Interviewer: One methionine on a target helix has several binder side chains gathered around it. Which protein are we looking at?

Designer: The AdoMet activation domain-containing protein from a Synergistaceae bacterium, paired with an 82-residue minibinder. Every structure here, and every gain, loss or tie, is a computational estimate rather than a measurement.

Interviewer: The target sequence is: MNNFYPFVLKETLRLLSMQKQTADVTFLNKVEELYEKLIASAAPKSLSARVPVTIKNDTVKFASYTVNSESLAKLLKNCSFCLLIATTLGSNVDTLISRTQIEDMSDAVILDALASSLADLLCDMEEASEAKKLSENEYLTMRFSPGYGDVPLIASEGILEILNAKKRIGMGLTESSMLIPIKSVTAFIGISDRKEHRGLSCDSCSIADRCLYRKRGDFCGIRNK

The starting binder is: NEMIRLLRMFLQLLARLRKRGFRQRYFHTKEVLRKFLRQMLKKHSREEVRREFQRALEEVKENMSEEDVKELEEFLEEILNE

Folding the sequences together gives this model.
Amino acid sequence: MNNFYPFVLKETLRLLSMQKQTADVTFLNKVEELYEKLIASAAPKSLSARVPVTIKNDTVKFASYTVNSESLAKLLKNCSFCLLIATTLGSNVDTLISRTQIEDMSDAVILDALASSLADLLCDMEEASEAKKLSENEYLTMRFSPGYGDVPLIASEGILEILNAKKRIGMGLTESSMLIPIKSVTAFIGISDRKEHRGLSCDSCSIADRCLYRKRGDFCGIRNK
Amino acid sequence: NEMIRLLRMFLQLLARLRKRGFRQRYFHTKEVLRKFLRQMLKKHSREEVRREFQRALEEVKENMSEEDVKELEEFLEEILNE
Repeated sequence: MNNFYPFVLKETLRLLSMQKQTADVTFLNKVEELYEKLIASAAPKSLSARVPVTIKNDTVKFASYTVNSESLAKLLKNCSFCLLIATTLGSNVDTLISRTQIEDMSDAVILDALASSLADLLCDMEEASEAKKLSENEYLTMRFSPGYGDVPLIASEGILEILNAKKRIGMGLTESSMLIPIKSVTAFIGISDRKEHRGLSCDSCSIADRCLYRKRGDFCGIRNK
Repeated sequence: NEMIRLLRMFLQLLARLRKRGFRQRYFHTKEVLRKFLRQMLKKHSREEVRREFQRALEEVKENMSEEDVKELEEFLEEILNE
């Protein structure tokens, strides 16, 4: 996980709106110190599974579950399968962040952003691993999570149940459909029979302003090159 | 000084999370901000906390809708009246 630091740092600075602070050596040393605490506490685990998907109007059926979402239906419109992903940094990271909030709230905000960036990167890595398993005529769409666009947070329930994530990696939902541990990610990725996702313009994408991949410029454009 | 710096950081993060549609992370960050405000109220008066929050909010308002600004003002008042 130390070899991930340049990528995690870049996204962390974007989240905190501190991209212009890269010349502050004292600050950058603090961020690196907090990252080392983070990786010492992390117990990263990921699950993924390929499931059939059916789209009717704004309704997405994946295995035995149904989600009403215009955004997700548009993303998956040309897909017969989707990839479900669940990734967590583990509950010790949540504890570390909470303890840090008591000791130094400035450190805690930085640590929280580092953890979010790391969780996203680990989800990227699980996606990349699954991408290597695609057949010649299969293409991934962009990754799309419950809580983005009009996808309800409760959609994570189906992902977690299909993956048996509670038992296997300790992930669950609160009564308000928030993920526990908090530093966790659930996601859908469509598996399309058409050339890579570049058939959808980011300008026409209903999640363009909220798409983590578009804001990075890393995945939606990079997969074709 | 340190209070307003942290308040700016929280409010900038909330504005970014709202714009990106990260609903779970937005709610989580608001709860962390609630903890911070409670810590500040142990050291500072309600009026001092309100003043510094409003100063920080004014600095980031252009990145937020009027509805989001109103929501955060109501959030502050709920905490101040606990």

How do they meet?

Designer: That methionine is target M105, touched by L6 and F10 from the binder's first helix and V32 and F36 from its second. Nearby, binder R23 and Q24 hydrogen-bond to the target backbone, and R25 pairs with target D120. Each round edits the working design, our best binder so far.

Interviewer: What happens with F10Y, Q12F and V32Q?

Designer: Together they are predicted to impair binding greatly. Y10 keeps target V109 but loses M105. Q32 also leaves M105, though it hydrogen-bonds to target Q101, while F12 settles against target S17. Poorer cover of the methionine may be responsible, but no edit is isolated.

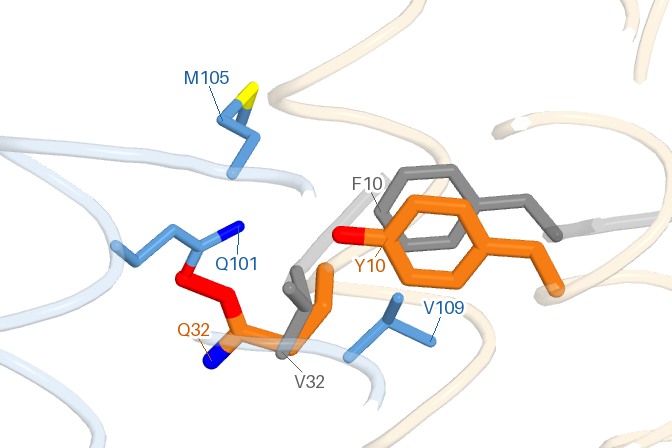
F10Y and V32Q near target Q101, M105 and V109, with old side chains gray, new ones orange and target residues blue. Throughout, dashed lines are the polar contacts of just the one model drawn; some don't hold up in repeat predictions, and the text doesn't count them.

Interviewer: And V32T alone?

Designer: It is predicted to improve binding, and joins the working design. Threonine retains valine's packing against target Q101 and M105 and adds a hydrogen bond to Q101. Similar in shape but carrying a hydroxyl, it plausibly suits this boundary between polar and greasy surface.

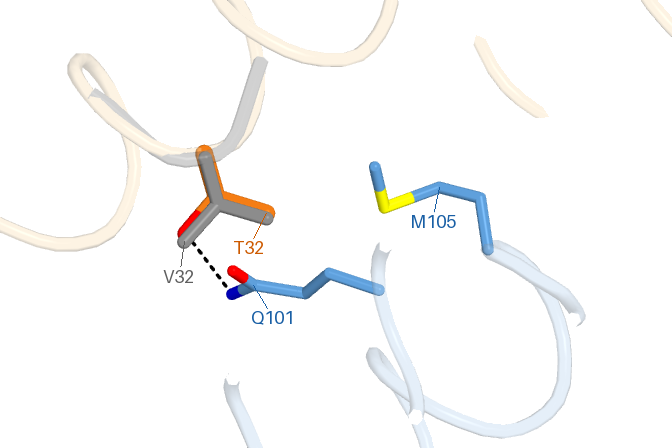
V32T beside target Q101 and M105.

Interviewer: What about F10Y, G21A and Q39N?

Designer: The predicted effect is strongly negative. Y10 trades packing on target M105 for a hydrogen bond to its backbone. In the binder's loop, A21 touches target Y148 but loses glycine's backbone bond to G149. The shorter N39 no longer reaches target Q101. The binder shifts, and T32 also comes off M105.

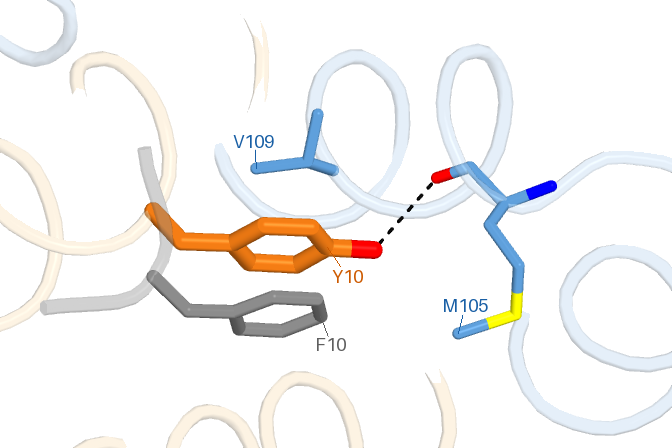
F10Y beside target M105 and V109.

Interviewer: How do E2W, R20H and F22E fare?

Designer: Predicted binding is essentially unchanged, so they are not kept. H20 removes an arginine from beside the like-charged target R14. E22 still lies against target Y148, now with a hydrogen bond. Position 2 goes from grazing target S106 to having no lasting contact.

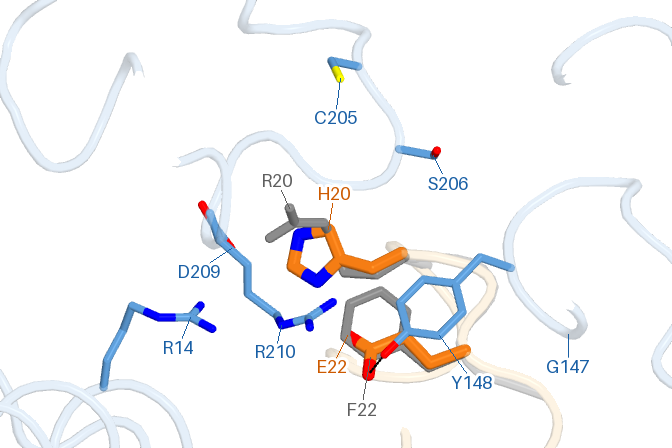
F22E and R20H with target residues including R14 and Y148.

Interviewer: Take R20Q, R23Q and Q39N.

Designer: They are computed to be neutral, and the working design stands. Q20 relieves the same charge crowding and bonds to target Y148. Q23, early in the second helix, preserves bonds to target G147 and G149 but drops V151. N39 again loses target Q101. Small gains and losses may cancel.

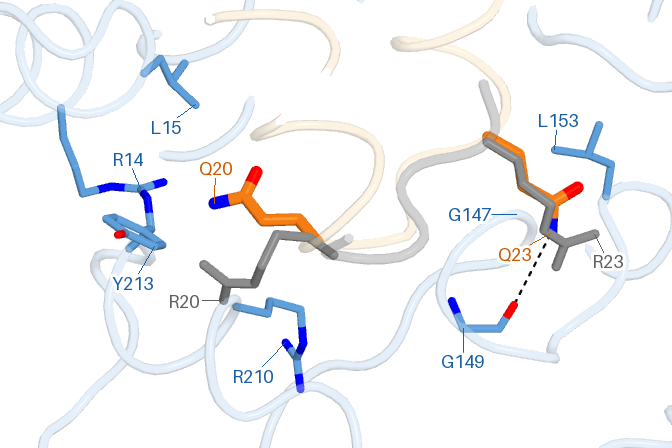
R23Q and R20Q with target residues including R14, G147 and G149.

Interviewer: And E2F, R23A and Q24F?

Designer: This set is expected to reduce affinity sharply. No reliable binding arrangement emerges, so there are no new contacts to read. Alanine and phenylalanine side chains cannot replace the hydrogen bonds of R23 and Q24 to the backbone of target G149, V151 and L179, which is a possible cause.

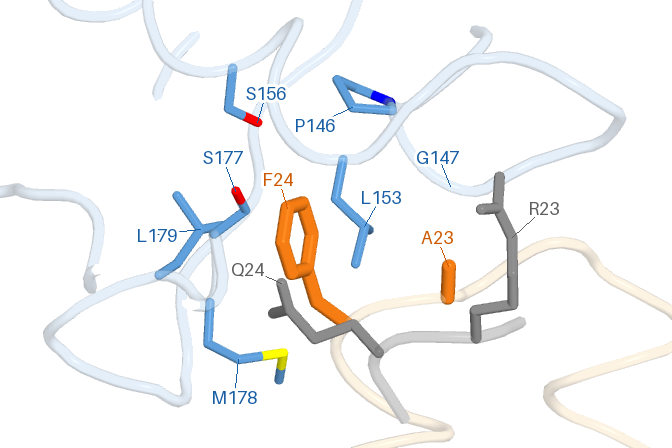
Q24F and R23A with target residues including G147, M178 and L179.

Interviewer: What does F36V do?

Designer: It is computed to be highly unfavorable. F36 rests against target M105, and with valine the binder has no dependable placement. An aromatic ring offers methionine a broad surface, which the smaller side chain probably struggles to match here.

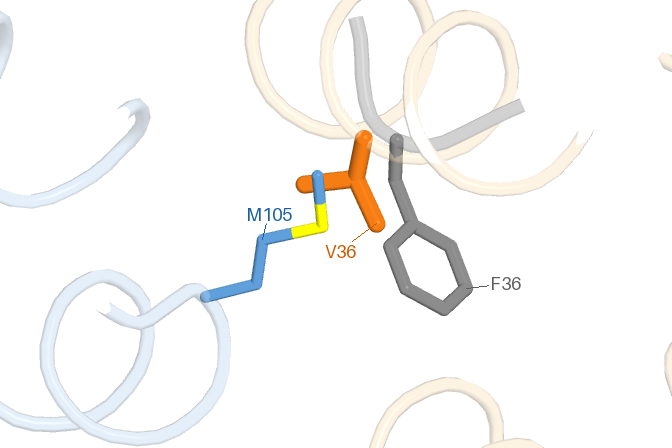
F36V beside target M105.

Interviewer: What of R20N, R23N and R25L?

Designer: They are predicted to impair binding. N20 only brushes the target, and N23 bonds to target G147 but not G149 or V151. L25 exchanges the salt bridge with target D120 for packing against S116, K183 and V185. The binder moves, and that packing apparently fails to repay the lost polar bonds.

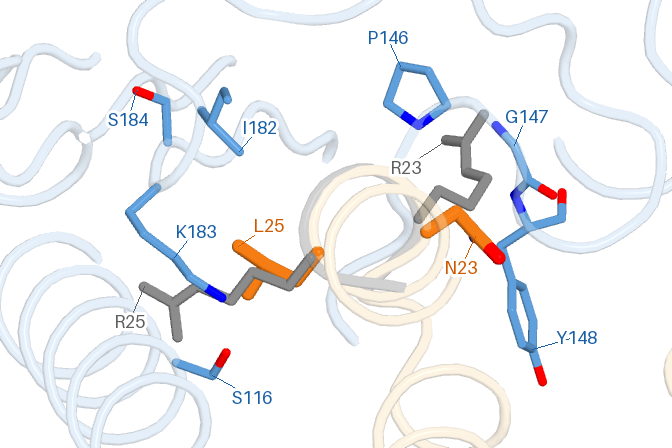
R23N and R25L near target S116, G147, Y148 and K183, with the old binder superimposed on the new placement.

Interviewer: Suppose we combine F22R, R23M and F36V.

Designer: The predicted effect is neutral, so nothing is adopted. R22 leaves target Y148 for a salt bridge with D120, albeit near the positive R143. M23 touches target G147 without arginine's hydrogen bonds. The binder repositions, V36 does reach target M105, and Q12 engages target L16 and S17. These changes may compensate for the smaller residue at 36.

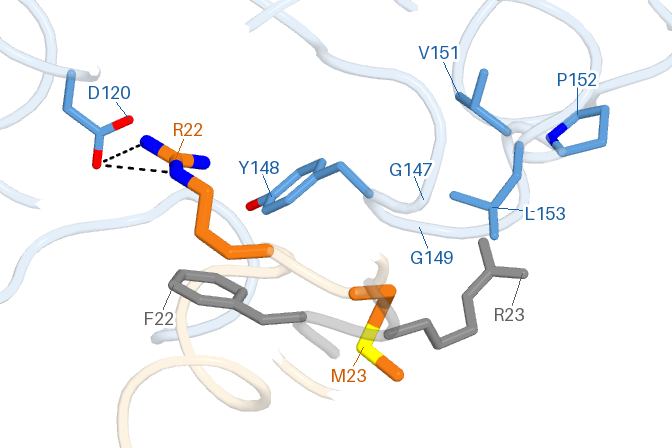
R23M and F22R with target residues including D120, G147 and Y148.

Interviewer: How about L13A, L17F and Q39E?

Designer: They are expected to enhance affinity, and all enter the working design. On the first helix, F17 packs against target L15, where leucine made no consistent contact. A13 barely reaches the target, much like L13, and E39 gives up the bond to target Q101. The binder shifts, bringing M9 onto target I110 and Q12 onto L16 and S17, while F22 leaves Y148. Broader first-helix contact could explain the gain, though no edit can take individual credit.

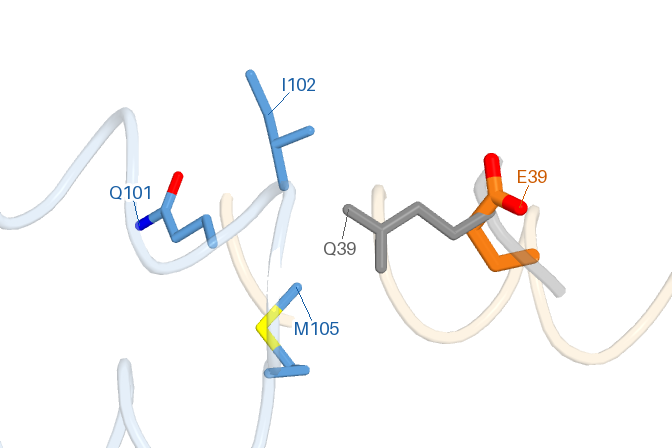
Q39E near target Q101, I102 and M105.

Interviewer: And E31H?

Designer: The predicted effect is severely negative. Neither residue at this second-helix position holds a contact with the target, so the contacts leave this unexplained.

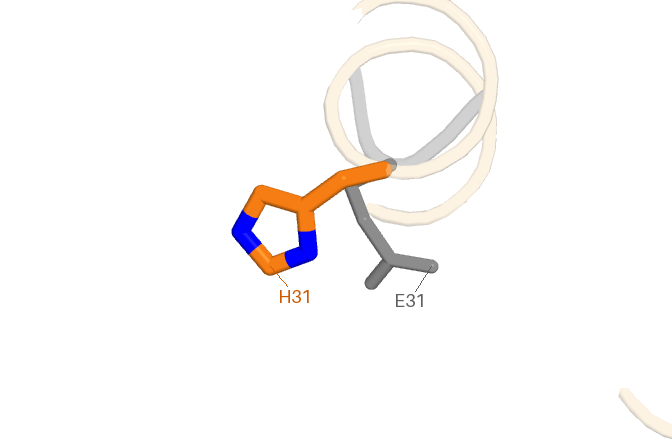
E31H, with no target residue close enough to draw.

Interviewer: What does L6V change?

Designer: It is predicted to leave binding about level, and is not retained. Leucine touches target M105 and S106, while the shorter valine keeps only S106. This position seems to tolerate a trim.

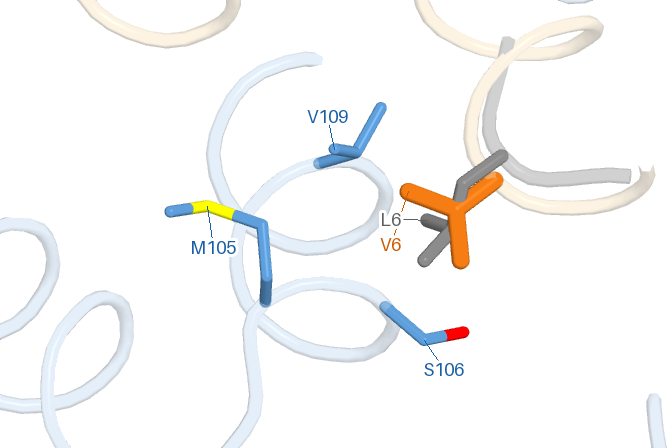
L6V near target M105, S106 and V109.

Interviewer: And L6V together with F27K and F36V?

Designer: That is computed to be very unfavorable. V6 touches target M105 and S106, K27 still meets M178, and V36 still meets M105. However, binder F10 and T32 lose M105, and M9 loses target I110. Removing both rings may loosen the hydrophobic fit, even though binder M40 now reaches M105.

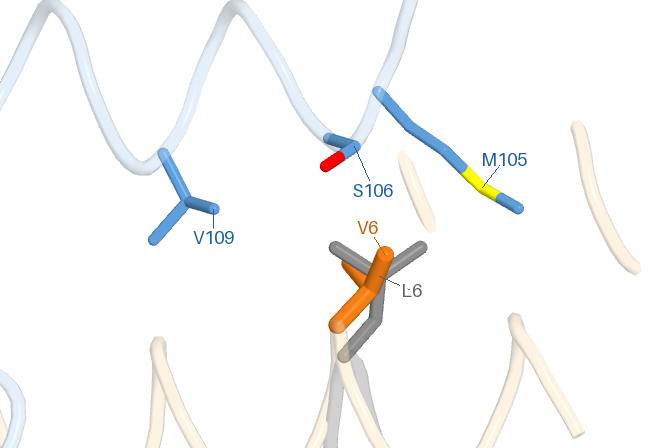
L6V near target M105, S106 and V109.

Interviewer: Where does E2I leave us?

Designer: It is expected to reduce affinity substantially. Isoleucine, like glutamate, merely skims target S106. Elsewhere, binder M9 loses target I110 and Q12 loses L16, while F22 regains Y148. The local contacts don't account for so large a drop.

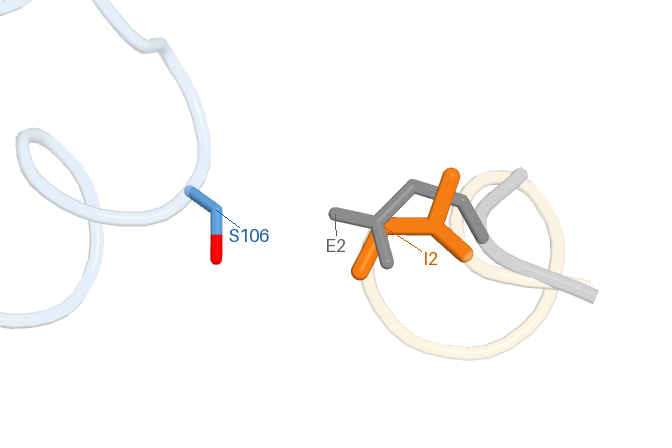
E2I beside target S106.

Interviewer: And F36V alone on the current working design?

Designer: It is predicted to impair binding heavily. The ring's contact with target M105 is removed, and again no trustworthy arrangement is found. Nothing here appears to compensate.

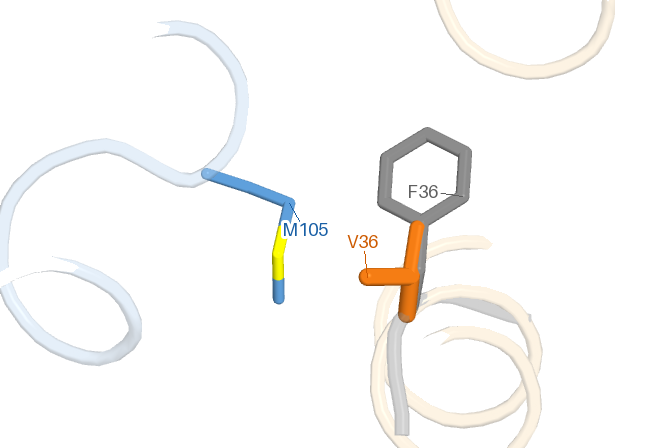
F36V beside target M105, with the variant superimposed on the earlier design's placement.

Interviewer: Which design comes out best overall?

Designer: The one carrying L13A, L17F, V32T and Q39E. Its predicted binding is far better than the start's, with a confidently modelled interface.

Its sequence is: NEMIRLLRMFLQALARFRKRGFRQRYFHTKETLRKFLREMLKKHSREEVRREFQRALEEVKENMSEEDVKELEEFLEEILNE

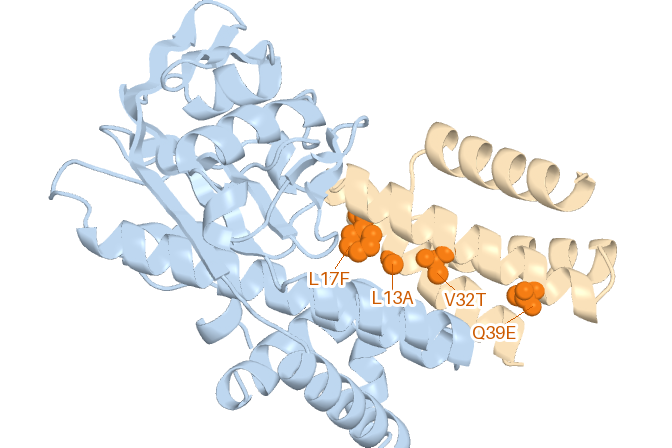
The final complex, with the target pale blue, the binder pale orange and side chains that differ from the start as orange spheres.

Interviewer: So what does this target want from a binder?

Designer: The predictions favor hydrophobic cover around target M105 and V109 from binder F10, F36, M9 and a leucine or valine at 6, with a small hydroxyl side chain at 32 bonding to target Q101. The favored design also sets F17 against target L15 and F27 against M178. Its polar contacts run from Q12 and R16 to target S17, from R23 and Q24 to the target backbone, and from R25 to D120. Positions 20, 22 and 23 show some latitude.

The predictions argue against shrinking F36 on its own, and against E2I and E31H, despite their scant contact. Tyrosine at 10, lysine at 27 and losing the polar side chains at 24 or 25 also look risky, though those edits appear only in combinations.